A binder for this site on a Moraxellaceae carboxypeptidase regulatory-like domain-containing protein has to cover aromatic and aliphatic side chains, spread over strands and loops, while accommodating the charged residues among them. Burying the first kind is generally favorable, whereas burying a charge without a partner is costly.

Target sequence: MELLMIIGIYYGQLSAGYIAGSGDGIVTVQGKPASRKIWLLNANTMVVEQIVTSLKNGHYLFMGLDPNKKYLVMVRDYKREYEPFVWDYLTPSDDLTIAEQQALRLSWQTN

Starting minibinder, 91 residues: SENERAARVLLAVGRDYLADDPEVVAAFEERATNSLRHLDEMDVEDILIKFVVVINRVGGPGRPRITLKELIRLARAAAKEYGDVEFPDAQ

All structures and outcomes described here are computed predictions, assessed at the interface, and none is measured. Each design is made from the best one so far, the incumbent, and compared with it.

The first design changes methionine 42 to isoleucine, glutamate 45 to glutamine and glutamine 91 to asparagine. In the starting binder, Met42 rests on target Trp39, Glu45 forms a salt bridge with target Arg76, and Gln91 only grazes the surface. Once these mutations are made, the predicted interaction is undermined. No reliable bound structure emerges, so the lost charge pair is only one possible cause.

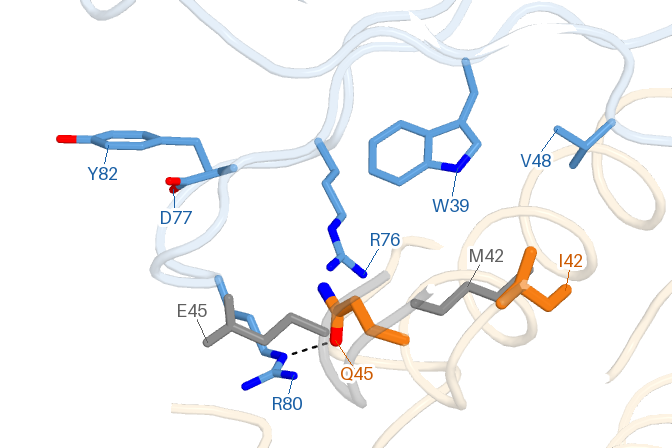
Glutamate 45 to glutamine and methionine 42 to isoleucine near target Trp39, Arg76 and Arg80, with old side chains gray, new ones orange and target residues blue. The close-ups each come from a single predicted structure, whose polar contacts are dashed; the description keeps to bonds found in a majority of the models.

The next design pairs arginine 37 to leucine with arginine 57 to aspartate. Binder Arg37, in helix 2, touches target Val47. Binder Arg57, in helix 3, pairs with target Asp88, lies against Tyr89 and hydrogen bonds to the Ala43 backbone. As a result of the mutations, predicted affinity decreases. The binder cannot be placed with confidence, but an acid facing target Asp88 would plausibly be repelled.

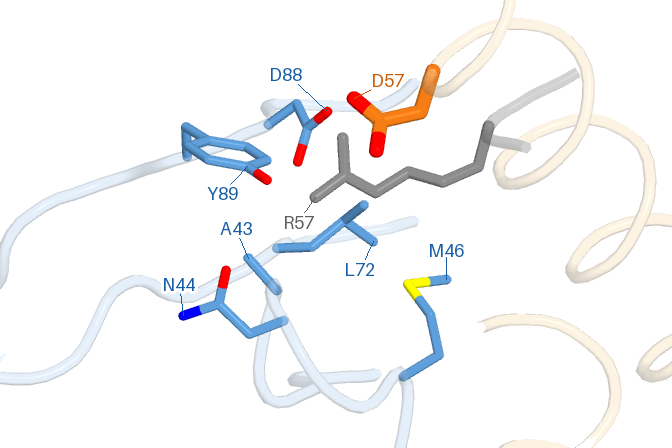
Arginine 57 to aspartate, with target Ala43, Asp88 and Tyr89.

Lysine 50 to leucine comes with threonine 67 to glutamine. Binder Lys50, in helix 3, lies on target Trp39 and Met74, while the loop residue Thr67 hardly reaches target Glu83. The effect on predicted binding is positive, and this design becomes the incumbent. Leu50 keeps the Met74 contact, Gln67 meets Glu83, and helix 2 gains hydrogen bonds to the target backbone. Leucine may suit these nonpolar surroundings better than a charge does, although neither mutation is tested alone.

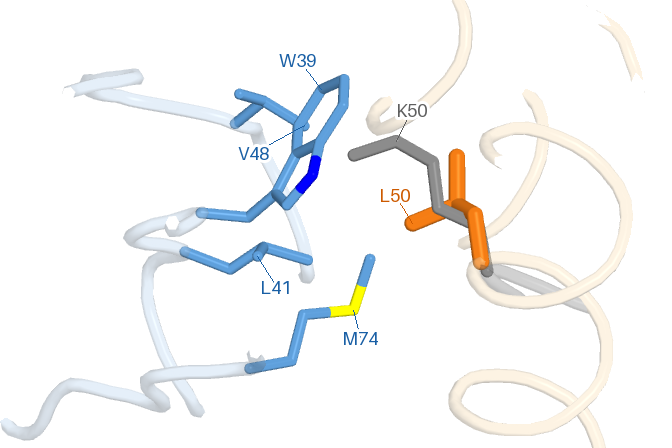
Lysine 50 to leucine, with target Trp39, Leu41, Val48 and Met74.

Leucine 50 to tryptophan and arginine 57 to isoleucine alter the residues facing target Met74 and Asp88, respectively. This variant is predicted to be a far worse binder than the incumbent. It yields no dependable geometry, and either crowding by tryptophan or loss of the arginine's polar bonds could be responsible.

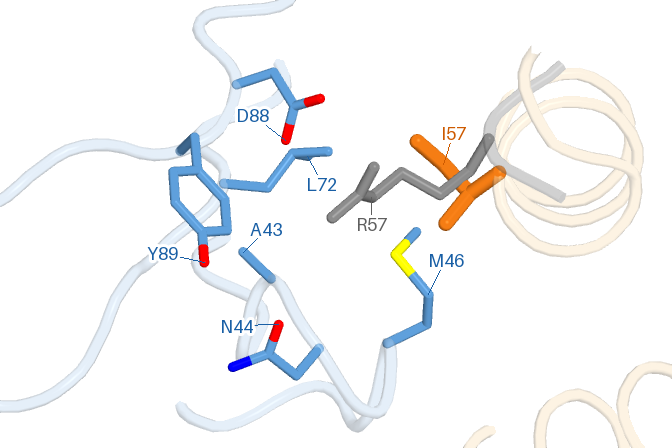
Arginine 57 to isoleucine, with target Ala43, Met46 and Asp88.

Asparagine 34 to serine is combined with aspartate 46 to asparagine. Binder Asn34, in helix 2, bonds to the backbone of target Thr45 and touches Val47. Binder Asp46, in helix 3, bridges target Lys37 and Arg76 beside Trp39. Once both mutations are made, the modelled interaction is severely undermined. The complex is too uncertain to inspect, but neutralizing a partner shared by two basic residues is a likely contributor.

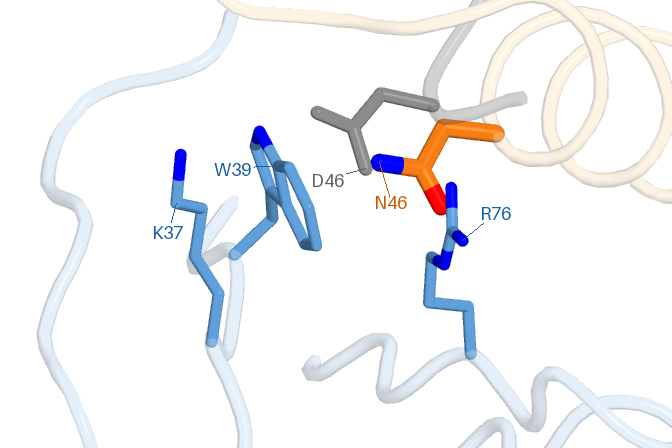
Aspartate 46 to asparagine, with target Lys37, Trp39 and Arg76.

Glutamate 41 to glutamine changes a helix 2 residue that touches target Ile51 and bonds through its own backbone to target Lys37. With this mutation, predicted affinity roughly holds, and the incumbent stays. Both contacts persist, presumably because neither needs a charged side chain.

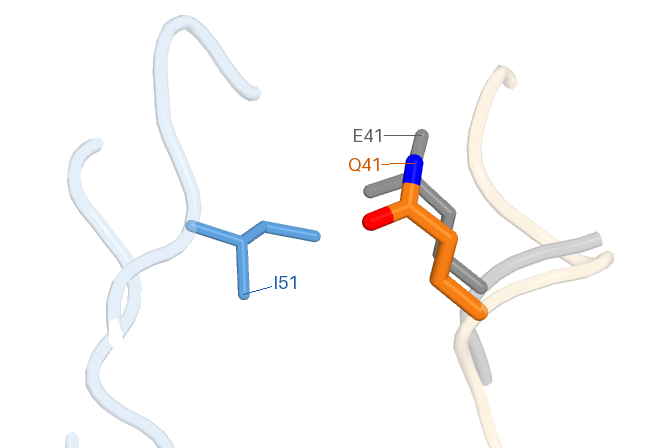
Glutamate 41 to glutamine, with target Ile51.

Aspartate 89 to glutamine affects a binder loop residue in marginal contact with target Arg80. The effect on computed binding is about neutral, and the mutation is not kept. The Gln89 backbone bonds to Arg80, which apparently adds little at this peripheral position.

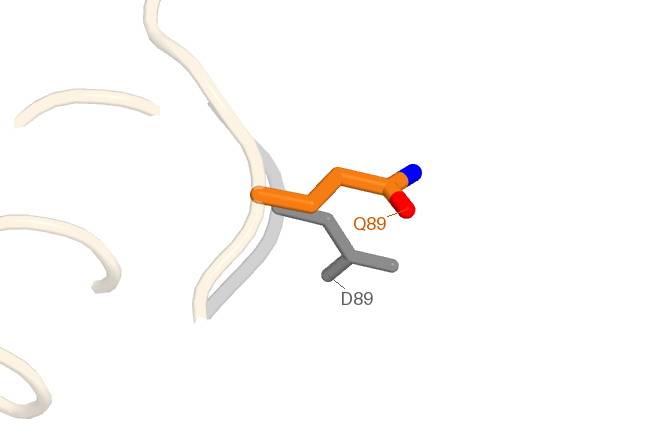
Aspartate 89 to glutamine, with no target residue near enough to be drawn.

Arginine 57 to phenylalanine accompanies leucine 68 to phenylalanine. Binder Arg57 makes polar bonds to target Ala43, Asp88 and Tyr89, while Leu68, in helix 4, touches target Arg80 and bonds through its backbone to Glu83. The variant is expected to bind less well than the incumbent. No trustworthy placement results, though a phenyl ring could not reproduce the arginine's polar bonds.

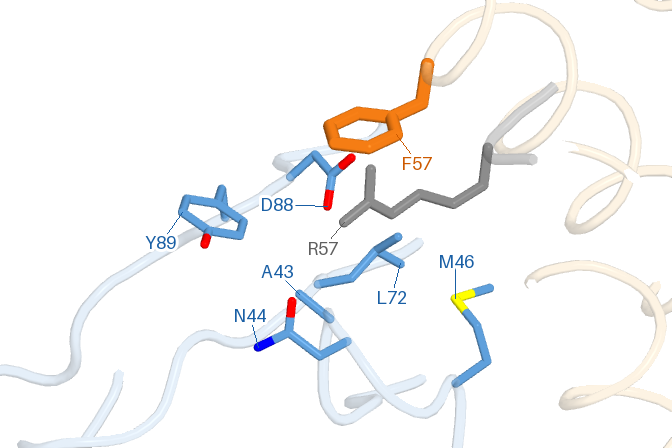
Arginine 57 to phenylalanine, with target Met46, Asp88 and Tyr89.

Arginine 57 to aspartate is now made alone, reversing the charge opposite target Asp88. Once it is made, the predicted interaction is weakened. The bound arrangement is uncertain, but the loss belongs to this position and probably reflects a salt bridge replaced by repulsion.

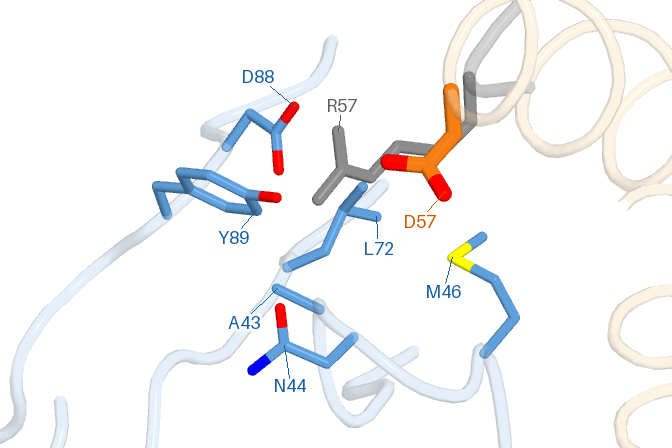
Arginine 57 to aspartate, with target Ala43, Leu72 and Asp88.

Arginine 31 to glutamate reverses a charge in helix 2, where the arginine bonds to the backbone of target Asn44 and leans on Met46. Modelled affinity is about unchanged as a result, and the incumbent remains. Glu31 loses the hydrogen bond but still touches Met46, suggesting that packing matters more here than charge.

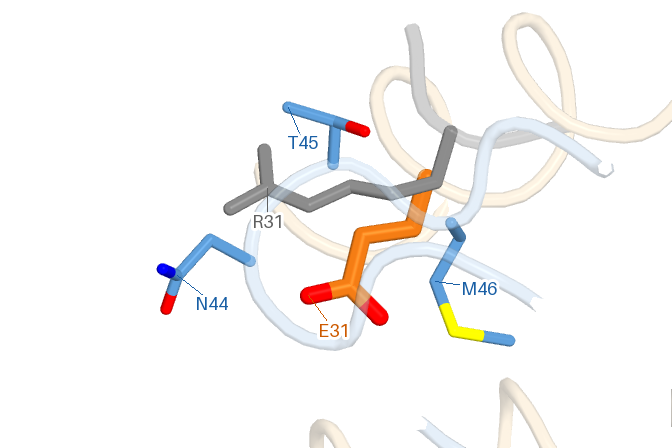
Arginine 31 to glutamate, with target Asn44, Thr45 and Met46.

Aspartate 46 to alanine and leucine 68 to phenylalanine change, respectively, the partner of target Lys37 and Arg76 and a neighbor of target Arg80. Their effect on predicted binding is negative. Ala46 still touches target Trp39 but forms neither salt bridge, and Phe68 keeps its backbone bond while contacting target Pro84. The missing charge pairs are a likely cause, although the phenylalanine may contribute.

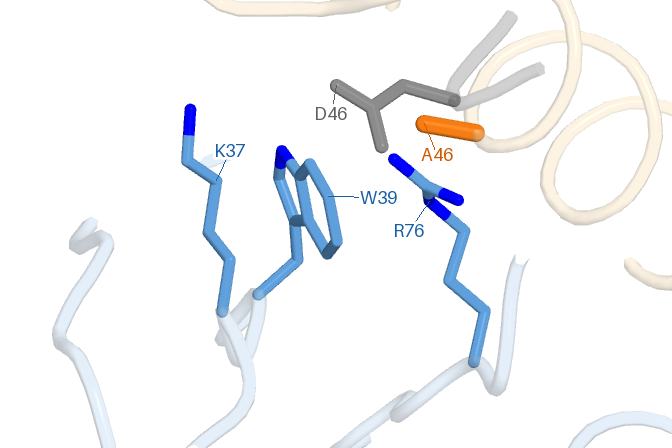
Aspartate 46 to alanine, with target Lys37, Trp39 and Arg76.

Asparagine 34 to methionine and aspartate 46 to glutamate revisit the residues that bond to target Thr45 and to target Lys37 and Arg76. The variant is computed to be a much poorer binder than the incumbent, with no credible docked structure. Keeping the negative charge is therefore not enough in this pair. Glutamate may be too long, or the change at binder position 34 may be costly in itself.

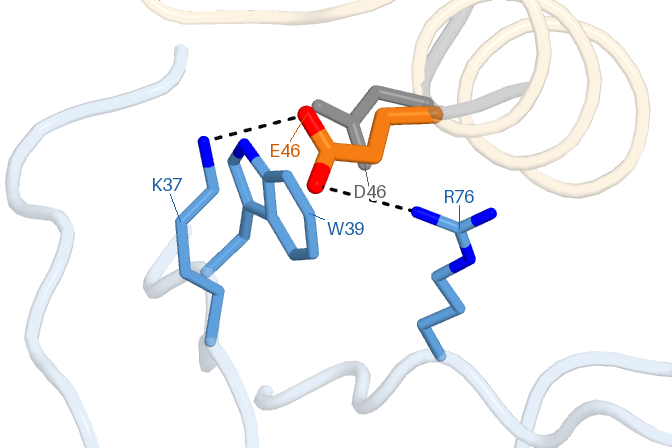
Aspartate 46 to glutamate, with target Lys37, Trp39 and Arg76.

Isoleucine 49 to alanine shortens a helix 3 side chain that sits against target Met74, Arg76 and Pro84. Once this mutation is made, the predicted interaction is greatly strengthened, and the design becomes the incumbent. Ala49 reaches the same residues, while binder Leu50 gains contact with target Leu41 and binder Val53 with target Val86. The smaller side chain probably lets the helix settle closer to the strands.

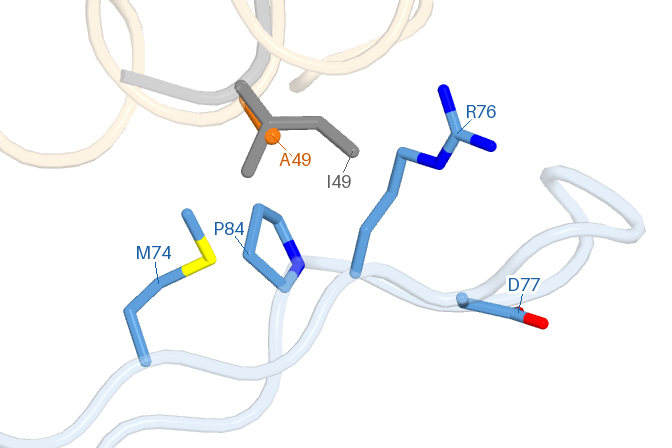
Isoleucine 49 to alanine, with target Met74, Arg76 and Pro84.

Helix 2 next receives alanine 27 to leucine, arginine 31 to phenylalanine and histidine 38 to leucine. Ala27 has no consistent partner, Arg31 engages target Asn44 and Met46, and His38 touches target Val48 and bonds to its backbone. As a result of these mutations, predicted affinity increases, and all three are carried forward. Leu27 reaches target Thr45, Phe31 covers target Met46, and Leu38 contacts target Val48 and Ile51. Added nonpolar contact appears to outweigh the lost hydrogen bonds, but no single mutation can be credited.

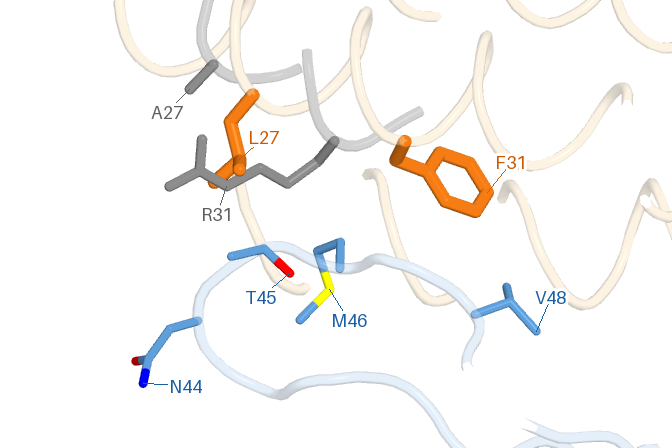
Arginine 31 to phenylalanine and alanine 27 to leucine, with target Asn44, Thr45 and Met46.

Arginine 37 to proline is paired with methionine 42 to isoleucine. Binder Arg37 now bonds to the backbone of target Val48, and the loop residue Met42 rests on target Trp39. The effect on modelled binding is roughly neutral, and neither mutation is retained. Pro37 makes no lasting contact and Ile42 still meets Trp39, so the arginine's bond seems dispensable and isoleucine an adequate substitute.

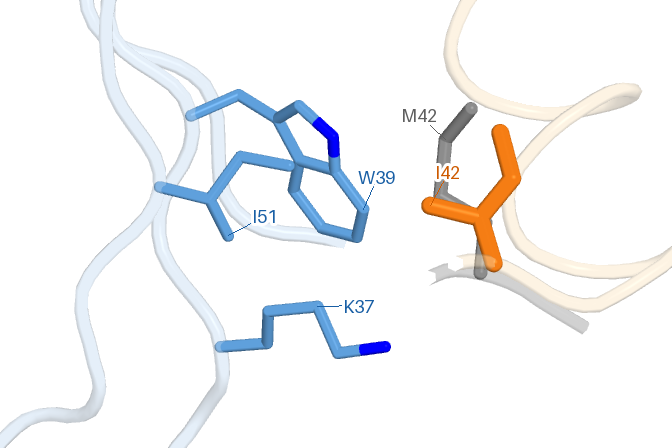
Methionine 42 to isoleucine, with target Lys37, Trp39 and Ile51.

Arginine 37 to methionine and arginine 57 to isoleucine replace the residues bonded, respectively, to target Val48 and to target Ala43 and Asp88. This variant is predicted to bind far worse than the incumbent. Met37 lies against target Val47, whereas Ile57 merely brushes target Leu72. Since the preceding design tolerates losing Arg37, the loss of Arg57 is the likelier cause.

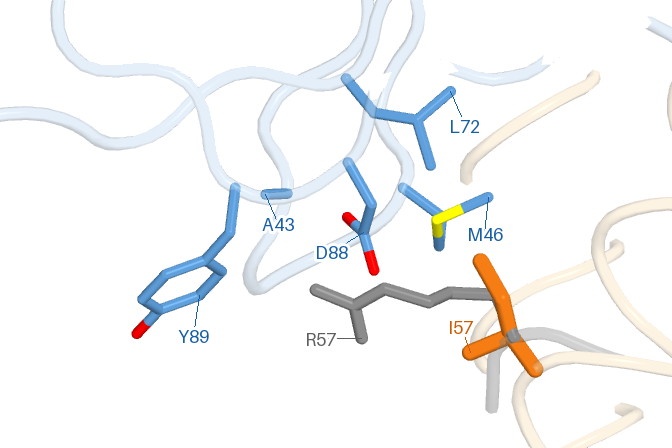
Arginine 57 to isoleucine, with target Ala43, Leu72 and Asp88.

Leucine 68 to arginine changes the helix 4 residue that touches target Arg80 and bonds to Glu83. Once it is made, the computed interaction is undermined. Arg68 keeps both contacts but brings its positive charge close to Arg80, and binder Pro88 and Asp89 lose their hold on that residue. Repulsion is the probable explanation.

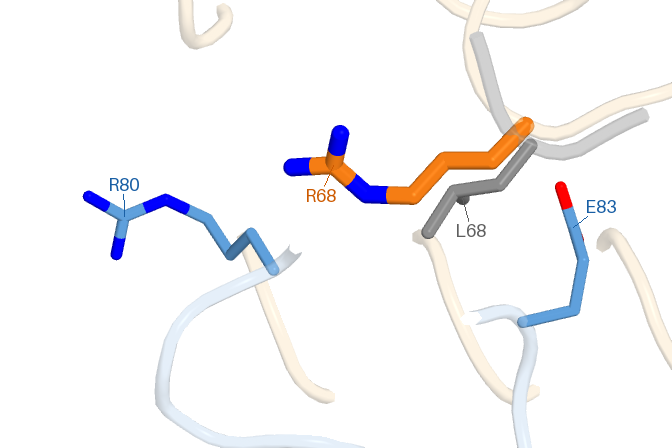
Leucine 68 to arginine, with target Arg80 and Glu83.

Alanine 49 to aspartate places an acid where the incumbent touches target Arg76. As a result, predicted affinity decreases. Asp49 forms salt bridges with target Arg76 and Arg80, yet binder Leu68 and Pro88 lose contact with Arg80, and binder Leu38 with target Ile51. The new charge pairs may not repay the disturbed packing and the cost of stripping water from a carboxylate.

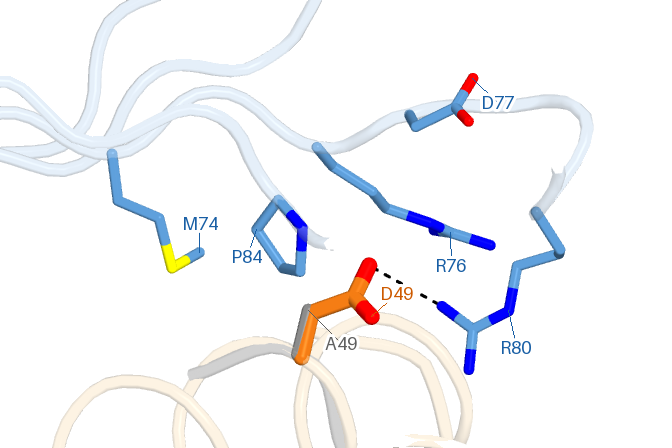
Alanine 49 to aspartate, with target Arg76, Arg80 and Pro84.

The best design overall carries alanine 27 to leucine, arginine 31 to phenylalanine, histidine 38 to leucine, isoleucine 49 to alanine, lysine 50 to leucine and threonine 67 to glutamine. It is predicted to bind far better than the starting design, and its interface is modelled with confidence.

Final sequence: SENERAARVLLAVGRDYLADDPEVVALFEEFATNSLRLLDEMDVEDILALFVVVINRVGGPGRPRIQLKELIRLARAAAKEYGDVEFPDAQ

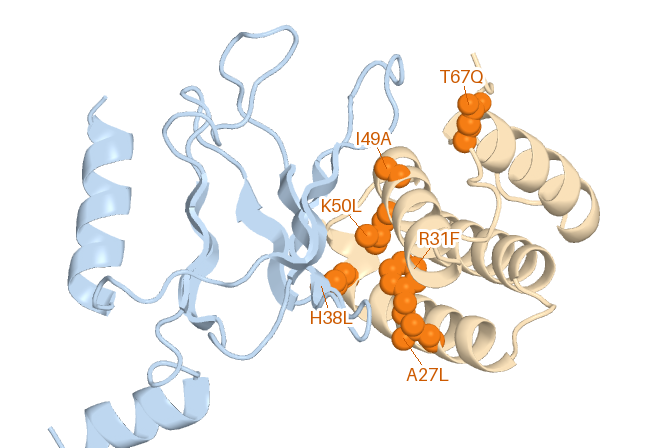
The whole final complex, with the target pale blue, the binder pale orange and side chains that differ from the start as orange spheres.

The predictions favor a binder whose helix 3 lies close against the target strands, with a charged anchor on either side of a nonpolar stretch. One anchor is Arg57, which engages target Asp88 and the Ala43 backbone. The other appears to be Asp46, between target Lys37 and Arg76, although it is only ever changed alongside another residue. Every design that replaces either is predicted to bind worse. Between them, position 49 favors alanine over isoleucine or aspartate, and Leu50 and Val53 cover nonpolar target residues.

On helix 2, the predictions favor hydrophobic side chains at positions 27, 31 and 38, taken as a group, over target Thr45, Met46, Val48 and Ile51. Binder positions 37, 41, 42 and 89 tolerate at least one substitution each. The features to avoid are a positive charge at position 68 beside target Arg80, loss of either anchor, and extra bulk or an acid at position 49, even when the acid adds salt bridges.